The site on this YceI family protein posed a mixed chemical problem. Methionine and aromatic side chains lay among charged residues and glycine- and serine-rich loops, so a binder had to cover greasy surface while satisfying the polar groups beside it.

Target sequence: MKNILLYTLAFCFAQTTFAQTIDSKTSKVKFEVSNMGKTVEGILLNLSGTINFDAENLEASSFEATVDPSTINTKSKGRDKHLQKDDFFGVAIYPTVKVSTNKITKGETGYEAEATLTIRDVEMTVKIPFTVEEKEGQQHLVGTFLIQRKEYGLGEKMSAGSIGLEVTVYIDCFVNLK

Starting design, a helical minibinder of 73 residues: EDEDEDEEDRAYERAKRLAEFLLAILEALFGGSLSEDEAAKIASRILRALGVDESFAFLVMRVFDAELQERRQ

Folding the sequences together gives this model.
Amino acid sequence: MKNILLYTLAFCFAQTTFAQTIDSKTSKVKFEVSNMGKTVEGILLNLSGTINFDAENLEASSFEATVDPSTINTKSKGRDKHLQKDDFFGVAIYPTVKVSTNKITKGETGYEAEATLTIRDVEMTVKIPFTVEEKEGQQHLVGTFLIQRKEYGLGEKMSAGSIGLEVTVYIDCFVNLK
Amino acid sequence: EDEDEDEEDRAYERAKRLAEFLLAILEALFGGSLSEDEAAKIASRILRALGVDESFAFLVMRVFDAELQERRQ
């Protein structure tokens, strides 16, 4: 046994930050749901939060984001006002919709986030398949998933004939690498 | 102020009258045999065929669904 002091070296302080900020100006959430026999498209804005994505270390990767339901736009101002009331988003009480990942894994053609989605006072686990592309100093994350609106209390008293039960959600998220 | 509240109350009352009219028509034609979803689908198609504004139609269907559910509980 030679020199045991040789191994008491300085810590390896290599904090690679993977915390990346969502570019709220270019990012949005879109959704589609049937209303009155037509597919209605809507947008939610102010998608913001932190994306920690490392393709080589998915276990350490995580997303935490919010979007503001008060920004809802279905191209009908009266409908948008109703969607903000207590029987829908209830924005006076619940000003944000939140997503927080529990686990990110590799999927078939990209990745999959298992996440807790909070709408109103309801938390539900969702699986969000998504892809990531790098483009001009940003990561572009695109995901699509389904929710059941009544599970969150979104228009619980409105029948499926008035508003479809299943809502398709499209995530279009740009993240600054710096 | 008072004018905005009066307009909102009038819109609700118009929506209620139309919703009740649609419920009465569907009951007369189908005798309560329609499911809630079927009734709402037909009412929505009628509103769309009549060219009802989307915002107002949304309000009508909020009232329609609530009243139908109440009648059938």
């Amino acid at each position: 046994m030679k020199n045991i002091l040789l191994y008491t070296l300085a810590f390896c302080f290599a904090q690679t930050t993977f915390a990346q900020t969502i570019d709220s100006k270019t990012s949005k959430v879109k959704f589609e749901v049937s209303n009155m026999g037509k597919t209605v498209e809507g947008i939610l804005l102010n998608l913001s939060g932190t994306i920690n994505f490392d393709a080589e270390n998915l276990e350490a990767s995580s997303f935490e984001a919010t979007v503001d339901p008060s920004t809802i736009n279905t191209k009908s101002k009266g409908r948008d006002k109703h969607l903000q009331k207590d029987d829908f988003f209830g924005v006076a009480i619940y000003p944000t919709v939140k997503v927080s990942t529990n686990k990110i894994t590799k999927g078939e053609t990209g990745y999959e986030a298992e996440a807790t989605l909070t709408i109103r006072d309801v938390e539900m686990t969702v699986k969000i398949p998504f892809t990531v592309e790098e483009k001009e100093g940003q990561q572009h994350l695109v995901g699509t998933f389904l929710i059941q609106r009544k599970e969150y209390g979104l228009g619980e008293k409105m029948s499926a004939g008035s508003i479809g039960l299943e809502v398709t959600v499209y995530i279009d998220c740009f993240v600054n690498l710096k | 102020e008072d004018e905005d509240e009066d307009e909102e109350d009038r819109a609700y009352e118009r929506a209620k009258r139309l919703a009740e009219f649609l419920l009465a028509i569907l009951e007369a034609l189908f005798g309560g045999s329609l499911s809630e979803d079927e009734a709402a689908k037909i009412a929505s198609r009628i509103l769309r065929a009549l060219g009802v504004d989307e915002s107002f139609a949304f309000l009508v269907m909020r009232v329609f669904d609530a009243e139908l559910q109440e009648r059938r509980q």

Nothing was measured: all structures and outcomes here came from a structure prediction model.

At the start, the binder's second helix lay against target Met36, Ala160 and Gly161. Its third helix ran from target Gly78 and Arg79, past His82 and Phe88, to the loop around Ser159. Each mutant was made from the best design so far, called the baseline.

## Ser44→Met and Arg48→Thr

On the second helix, binder Ser44 rested against target Met36, while binder Arg48 hydrogen-bonded to that methionine's backbone and touched target Lys38. In summary, the pair was a predicted setback. Met44 still met the methionine, but Thr48 only grazed it, and binder Ser55 lost its hydrogen bonds to target Ser76 and Gly78. Threonine was probably too short to stand in for arginine, although neither replacement was tested alone.

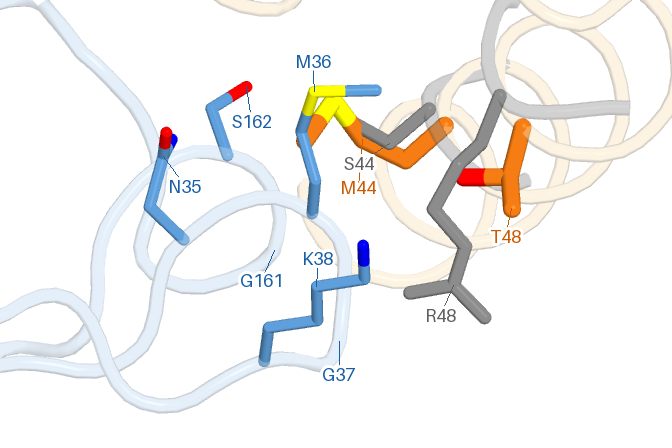
Ser44→Met and Arg48→Thr, with old side chains in gray, new ones in orange, and target residues including Met36 and Lys38 in blue. These views use one predicted model apiece and draw its polar contacts as dashes; some don't hold up in repeat predictions, and the text doesn't count them.

## Asp65→Glu

Binder Asp65, on the third helix, lay against target Met158 and Ser159, hydrogen-bonding to Ser162 and to the backbone and side chain of Ser159. For the Asp65→Glu mutant, predicted binding persisted essentially unchanged. Glutamate kept the bonds to Ser159 but gave up Ser162, suggesting that a longer carboxylate could serve this loop about equally well. It was not carried forward.

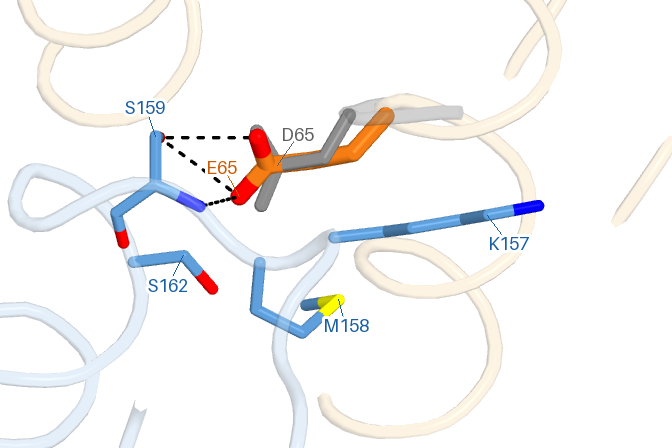
Asp65→Glu beside target Met158, Ser159 and Ser162.

## Ile25→Lys and Ser44→Ile

Binder Ile25, on the first helix, had no lasting contact with the target, whereas Ser44 touched target Met36. Against the target, this mutant was predicted to perform better than the baseline, and it became the new one.

Lys25 also stayed out of the interface, and Ile44 lay against the methionine. Binder Phe58 gained contact with target Asn35, though binder Ser55 lost its hydrogen bonds. Isoleucine plausibly suited a greasy neighbour better than serine had, but the lysine may have contributed indirectly.

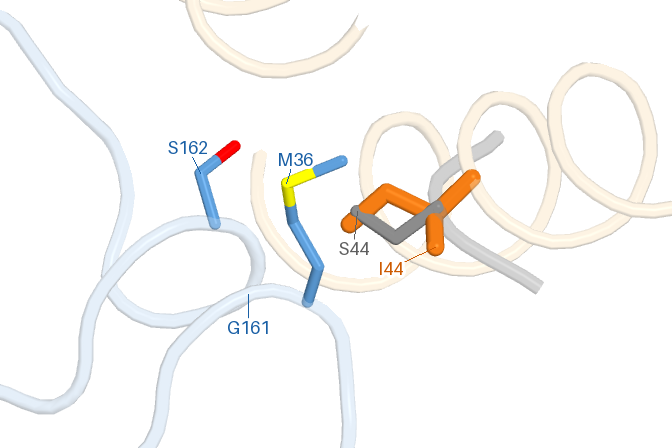
Ser44→Ile beside target Met36, Gly161 and Ser162.

## Ser55→Asn and Asp65→Ala

Binder Ser55, early in the third helix, now simply rested on target Gly78, while Asp65 bonded to target Ser159 and Ser162. The binder with both replacements was predicted to underperform the baseline by a wide margin. It could not be placed reliably on the target. Alanine has no side-chain group to accept hydrogen bonds, which offered a likely explanation, though asparagine may have added to the damage.

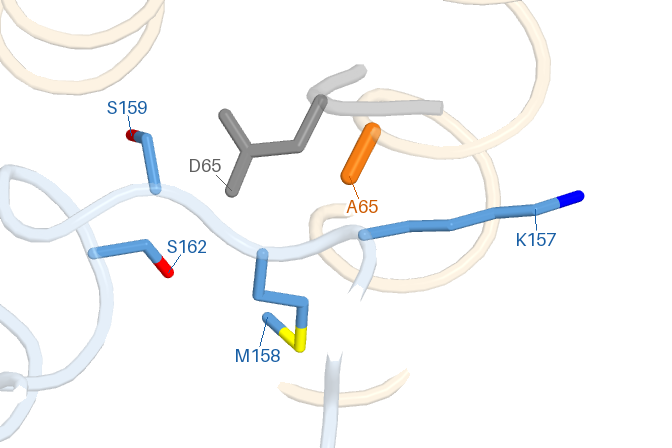
Asp65→Ala with target Met158, Ser159 and Ser162.

## Asp37→His and Phe58→Leu

On the second helix, binder Asp37 hydrogen-bonded to the backbone of target Ala160 and Gly161. On the third, Phe58 sat among target Asn35, Arg79, His82, Phe88 and Ile163. The replacements left a much weaker binder in the prediction. No trustworthy arrangement of the complex emerged, so the cause could have been the loss of the backbone bonds, of the aromatic ring, or of both.

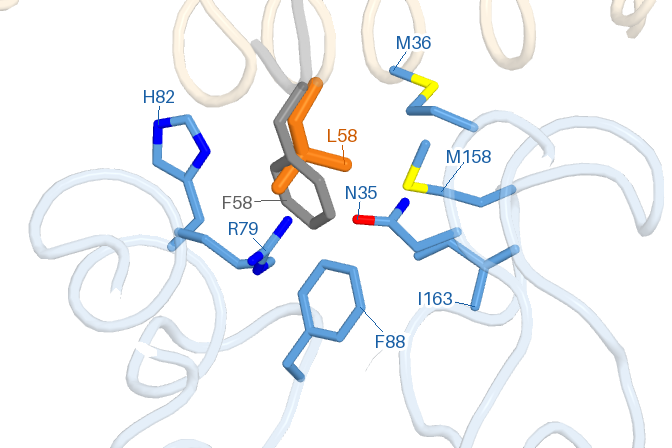
Phe58→Leu among target Arg79, His82, Phe88 and Ile163.

## Glu8→Tyr and Gln69→Asn

Binder Glu8 formed salt bridges from the first helix to target Lys81 and Lys85, and Gln69, late in the third helix, touched target Lys157. The computed verdict was a setback. Tyr8 lay against target His82 and Lys85 but had no charge to pair with the lysines, and the shorter Asn69 made no lasting contact. Either loss could have outweighed the new packing.

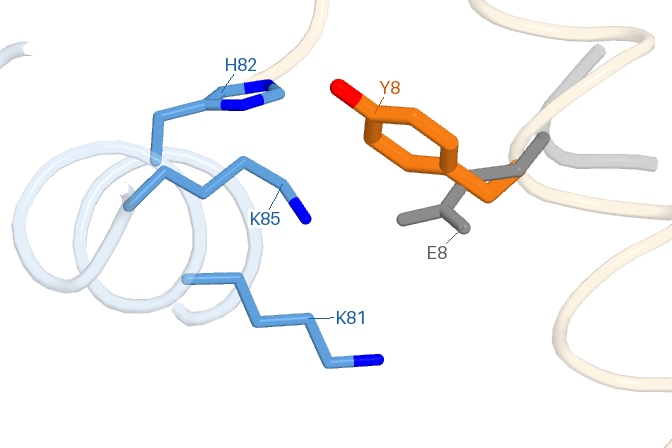
Glu8→Tyr near target Lys81, His82 and Lys85.

## Glu36→Gln and Phe58→Met

Binder Glu36, on the second helix, only brushed target Ser159, while Phe58 occupied the pocket around target His82 and Phe88. For this mutant, predicted binding deteriorated sharply.

Gln36 settled against Ser159, but Met58 touched only target Met36 and Ile163, abandoning Arg79, His82 and Phe88. Binder Arg62 also lost its salt bridge to target Asp87. The contacts suggested that a flexible chain was a poor substitute for the ring, although the methionine was not tested alone.

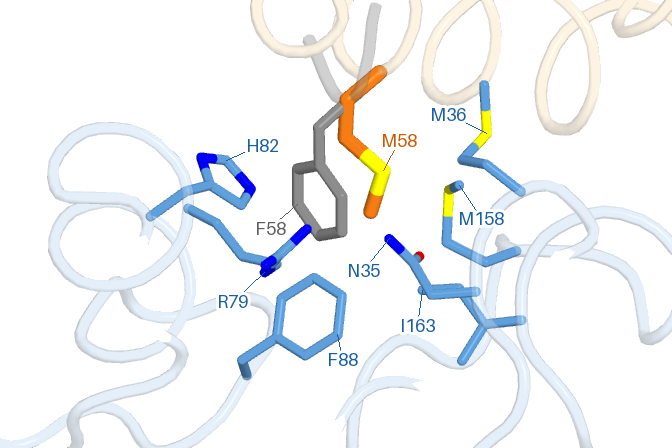
Phe58→Met among target Met36, His82, Phe88 and Ile163.

## Phe58→Trp

Here only binder Phe58 changed, in its pocket between target Arg79, His82, Phe88 and Ile163. Against the target, the tryptophan form was modelled as performing worse than the baseline. Yet it kept the old contacts, added target Leu83 and Met158, and hydrogen-bonded to His82. The contacts did not explain the result; perhaps the larger ring fitted only with some strain.

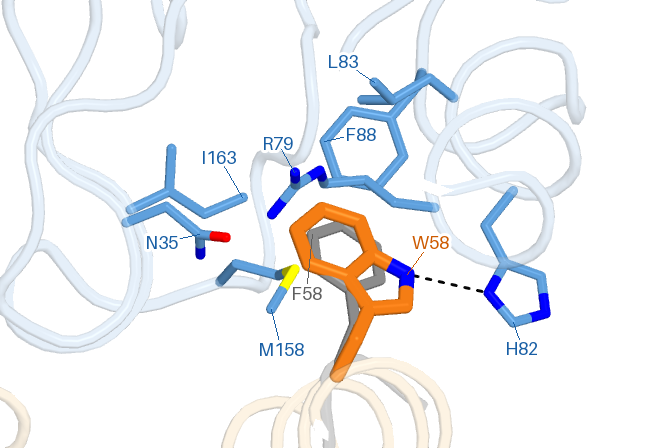
Phe58→Trp among target His82, Leu83, Phe88 and Met158.

## Met61→Pro

Binder Met61, in the middle of the third helix, made only glancing contact with target Met158 and Ser162. The binder with Met61→Pro was predicted to fall far short of the baseline, and its position on the target became uncertain. Proline lacks the amide hydrogen that a helix needs, so it probably distorted the segment carrying binder Phe58 and Asp65.

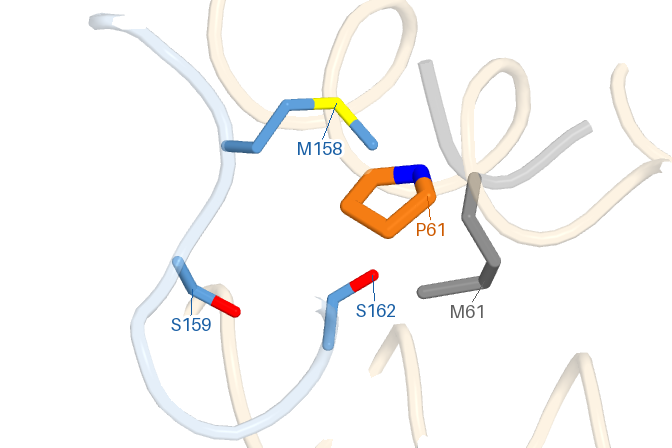
Met61→Pro near target Met158, Ser159 and Ser162.

## Ser55→Pro and Asp65→Gly

Binder Ser55 touched target Gly78, and Asp65 held target Ser159 and Ser162 through hydrogen bonds. These replacements left the design a far weaker predicted binder, with no dependable bound structure. As in the alanine mutant, the carboxylate at position 65 was gone, but again position 55 had changed too. Both proline and glycine could also have unsettled the helix.

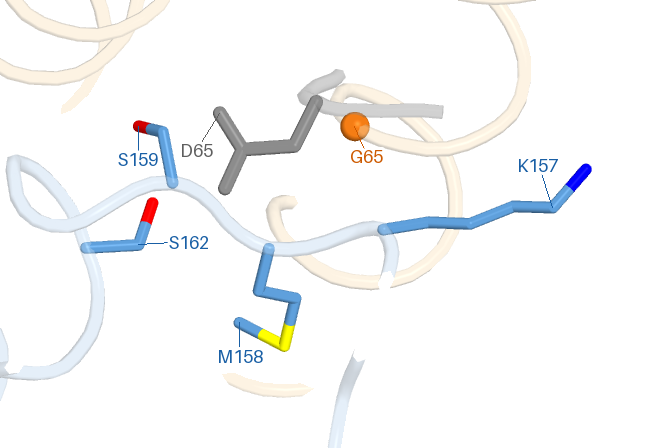
Asp65→Gly beside target Met158, Ser159 and Ser162.

## Asp53→Ser and Ser55→Asp

Binder Asp53 sat in the loop before the third helix without a regular target partner, and Ser55 leaned on target Gly78. Overall, the predicted change was neutral, and the baseline stayed. Ser53 remained free, while Asp55 hydrogen-bonded to target Ser76 and the Gly78 backbone. Binder Glu8 lost its salt bridge to target Lys85. That loss, or the cost of stripping water from aspartate, may have cancelled any benefit.

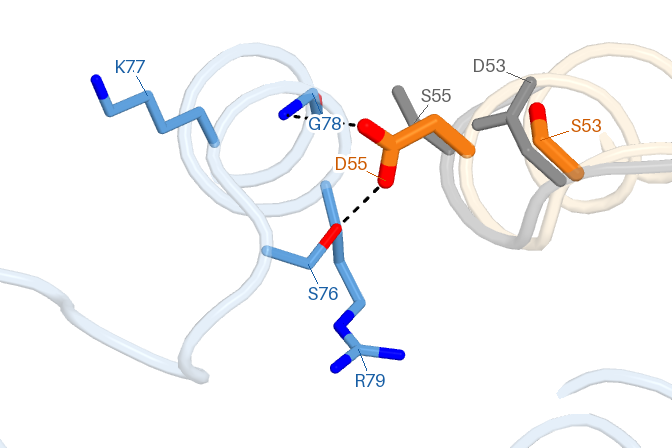
Asp53→Ser and Ser55→Asp with target Ser76, Gly78 and Arg79.

## Ile44→Val and Gln69→Met

Binder Ile44 lay against target Met36, and Gln69 against target Lys157. For this mutant, binding was expected to remain about the same, and neither replacement was kept. Both new side chains retained those partners. Binder Leu47 and Arg48 gained packing on target Met36, while binder Glu8 again lost target Lys85. A smaller branched side chain seemed adequate at position 44, perhaps with help from its neighbours.

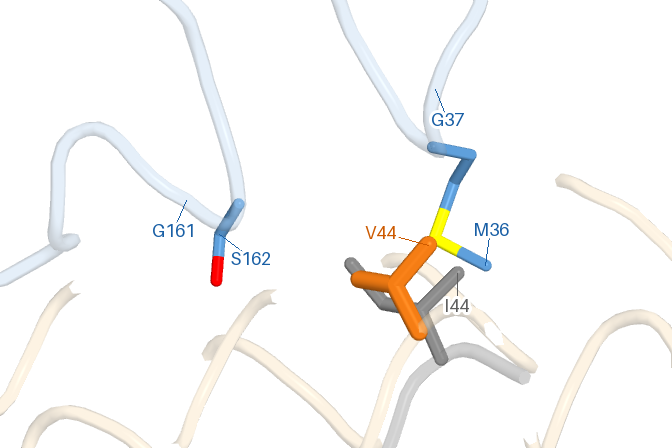
Ile44→Val beside target Met36, Gly37 and Gly161.

## Ser55→Leu and Gln69→Glu

Near opposite ends of the third helix, binder Ser55 touched target Gly78 and Gln69 touched target Lys157. Against the target, this form performed worse than the baseline in the prediction. Leu55 still met Gly78, but Glu69 hardly reached the lysine despite its opposite charge. Binder Phe58 traded target Asn35 and Arg79 for Met158, so the bulkier leucine may have nudged the helix, though the two effects could not be separated.

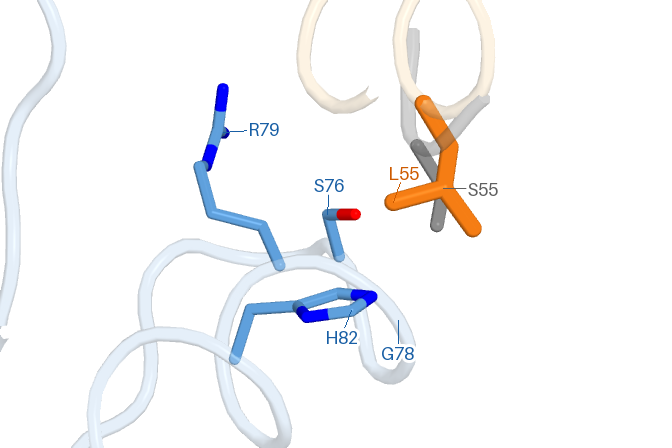
Ser55→Leu near target Ser76, Gly78 and Arg79.

## Arg62→Tyr

Binder Arg62, a helical turn beyond Phe58, hydrogen-bonded to target His82, lay against His82 and Met158, and formed a salt bridge with Asp87. The binder with Arg62→Tyr was predicted to outbind the baseline and took its place.

Tyr62 hydrogen-bonded to target Asp87 and nestled against Asp87, Phe88 and Met158. Binder Ser55 regained its bonds to target Ser76 and Gly78, and binder Phe58 reached target Met158. The ring probably suited this partly hydrophobic patch, while the hydroxyl still gave the aspartate a partner.

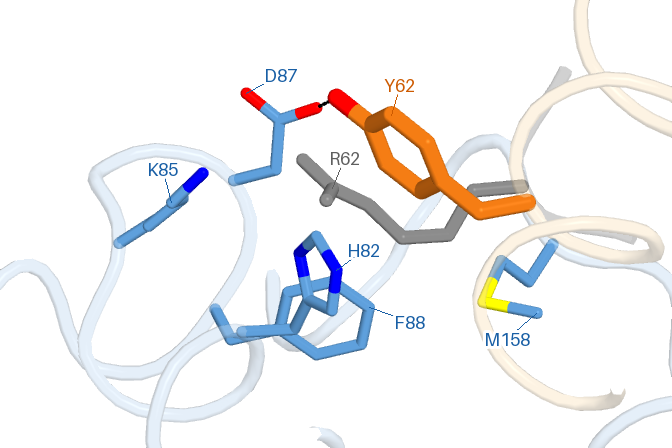
Arg62→Tyr among target His82, Asp87, Phe88 and Met158.

## Glu36→Val and Glu54→Phe

Binder Glu36 skimmed target Ser159, while Glu54, at the start of the third helix, formed salt bridges with target Lys38 and Arg79. The pair left a much weaker binder by prediction. Val36 stayed marginal, and Phe54 lay against target Met36 and Arg79. The salt bridges were gone, as was binder Ser55's hold on target Ser76 and Gly78. Lost charge pairing seemed the likeliest cause, though valine, a poor helix former, may have shared the blame.

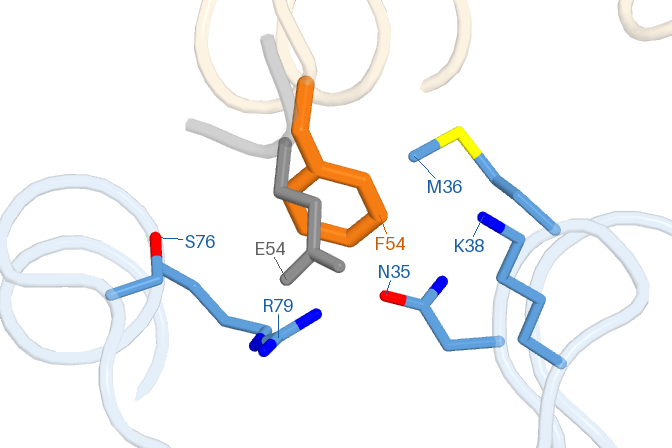
Glu54→Phe near target Met36, Lys38 and Arg79.

## Phe58→His

In this baseline, binder Phe58 touched target Arg79, His82, Phe88, Met158 and Ile163. In sum, Phe58→His was a computed setback. Histidine stayed against Arg79, His82 and Phe88 and hydrogen-bonded to His82, but lost Met158 and Ile163. The smaller, polar ring probably left the pocket's greasy side poorly covered.

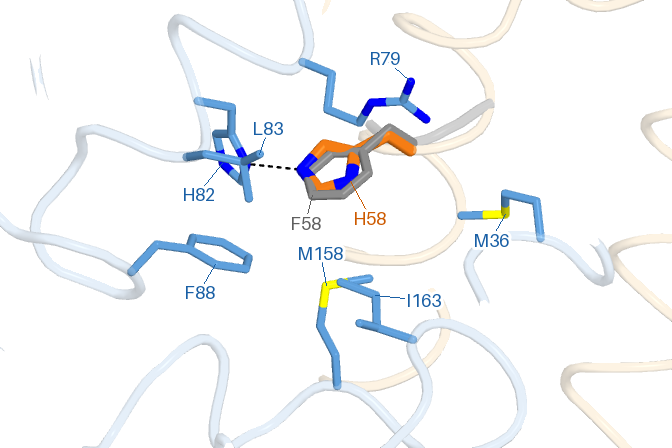
Phe58→His among target His82, Phe88, Met158 and Ile163.

## The resulting design and the target's preferences

The best design carried Ile25→Lys, Ser44→Ile and Arg62→Tyr. It was predicted to be far better than the start, with a confidently modelled interface.

Final sequence: EDEDEDEEDRAYERAKRLAEFLLAKLEALFGGSLSEDEAAKIAIRILRALGVDESFAFLVMYVFDAELQERRQ

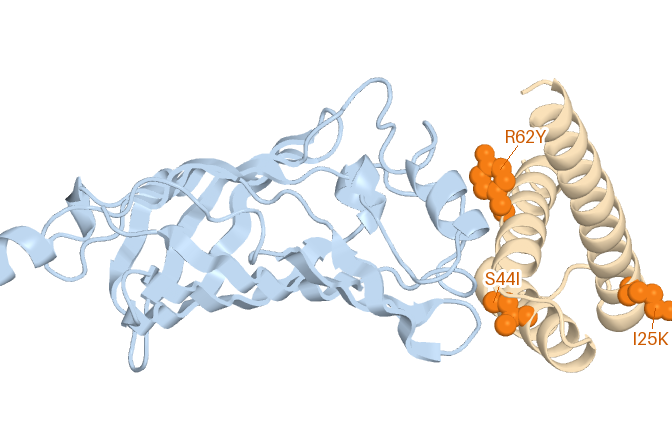
The final complex, with the target pale blue, the binder pale orange, and Lys25, Ile44 and Tyr62 of the binder as orange spheres.

The predictions favored an unbroken third helix presenting Phe58 and Tyr62 to the patch around target Phe88 and Met158. At binder position 58, phenylalanine beat both tryptophan and histidine, even though each added a hydrogen bond, and the double mutants with leucine or methionine fared far worse. At position 62, a ring whose hydroxyl reached target Asp87 was preferred to arginine.

Around that core, the evidence came mostly from paired replacements and was less certain. It favored a carboxylate of either length at binder position 65 for target Ser159, a branched hydrophobic residue at 44 for target Met36, and glutamates at 54 and 8 facing the target's basic side chains. Serine or aspartate served at binder position 55, and glutamine or methionine at 69. The predictions argued against removing those carboxylates, shortening binder Arg48, adding bulk at 55, or putting proline into the third helix, even where the old side chain scarcely met the target.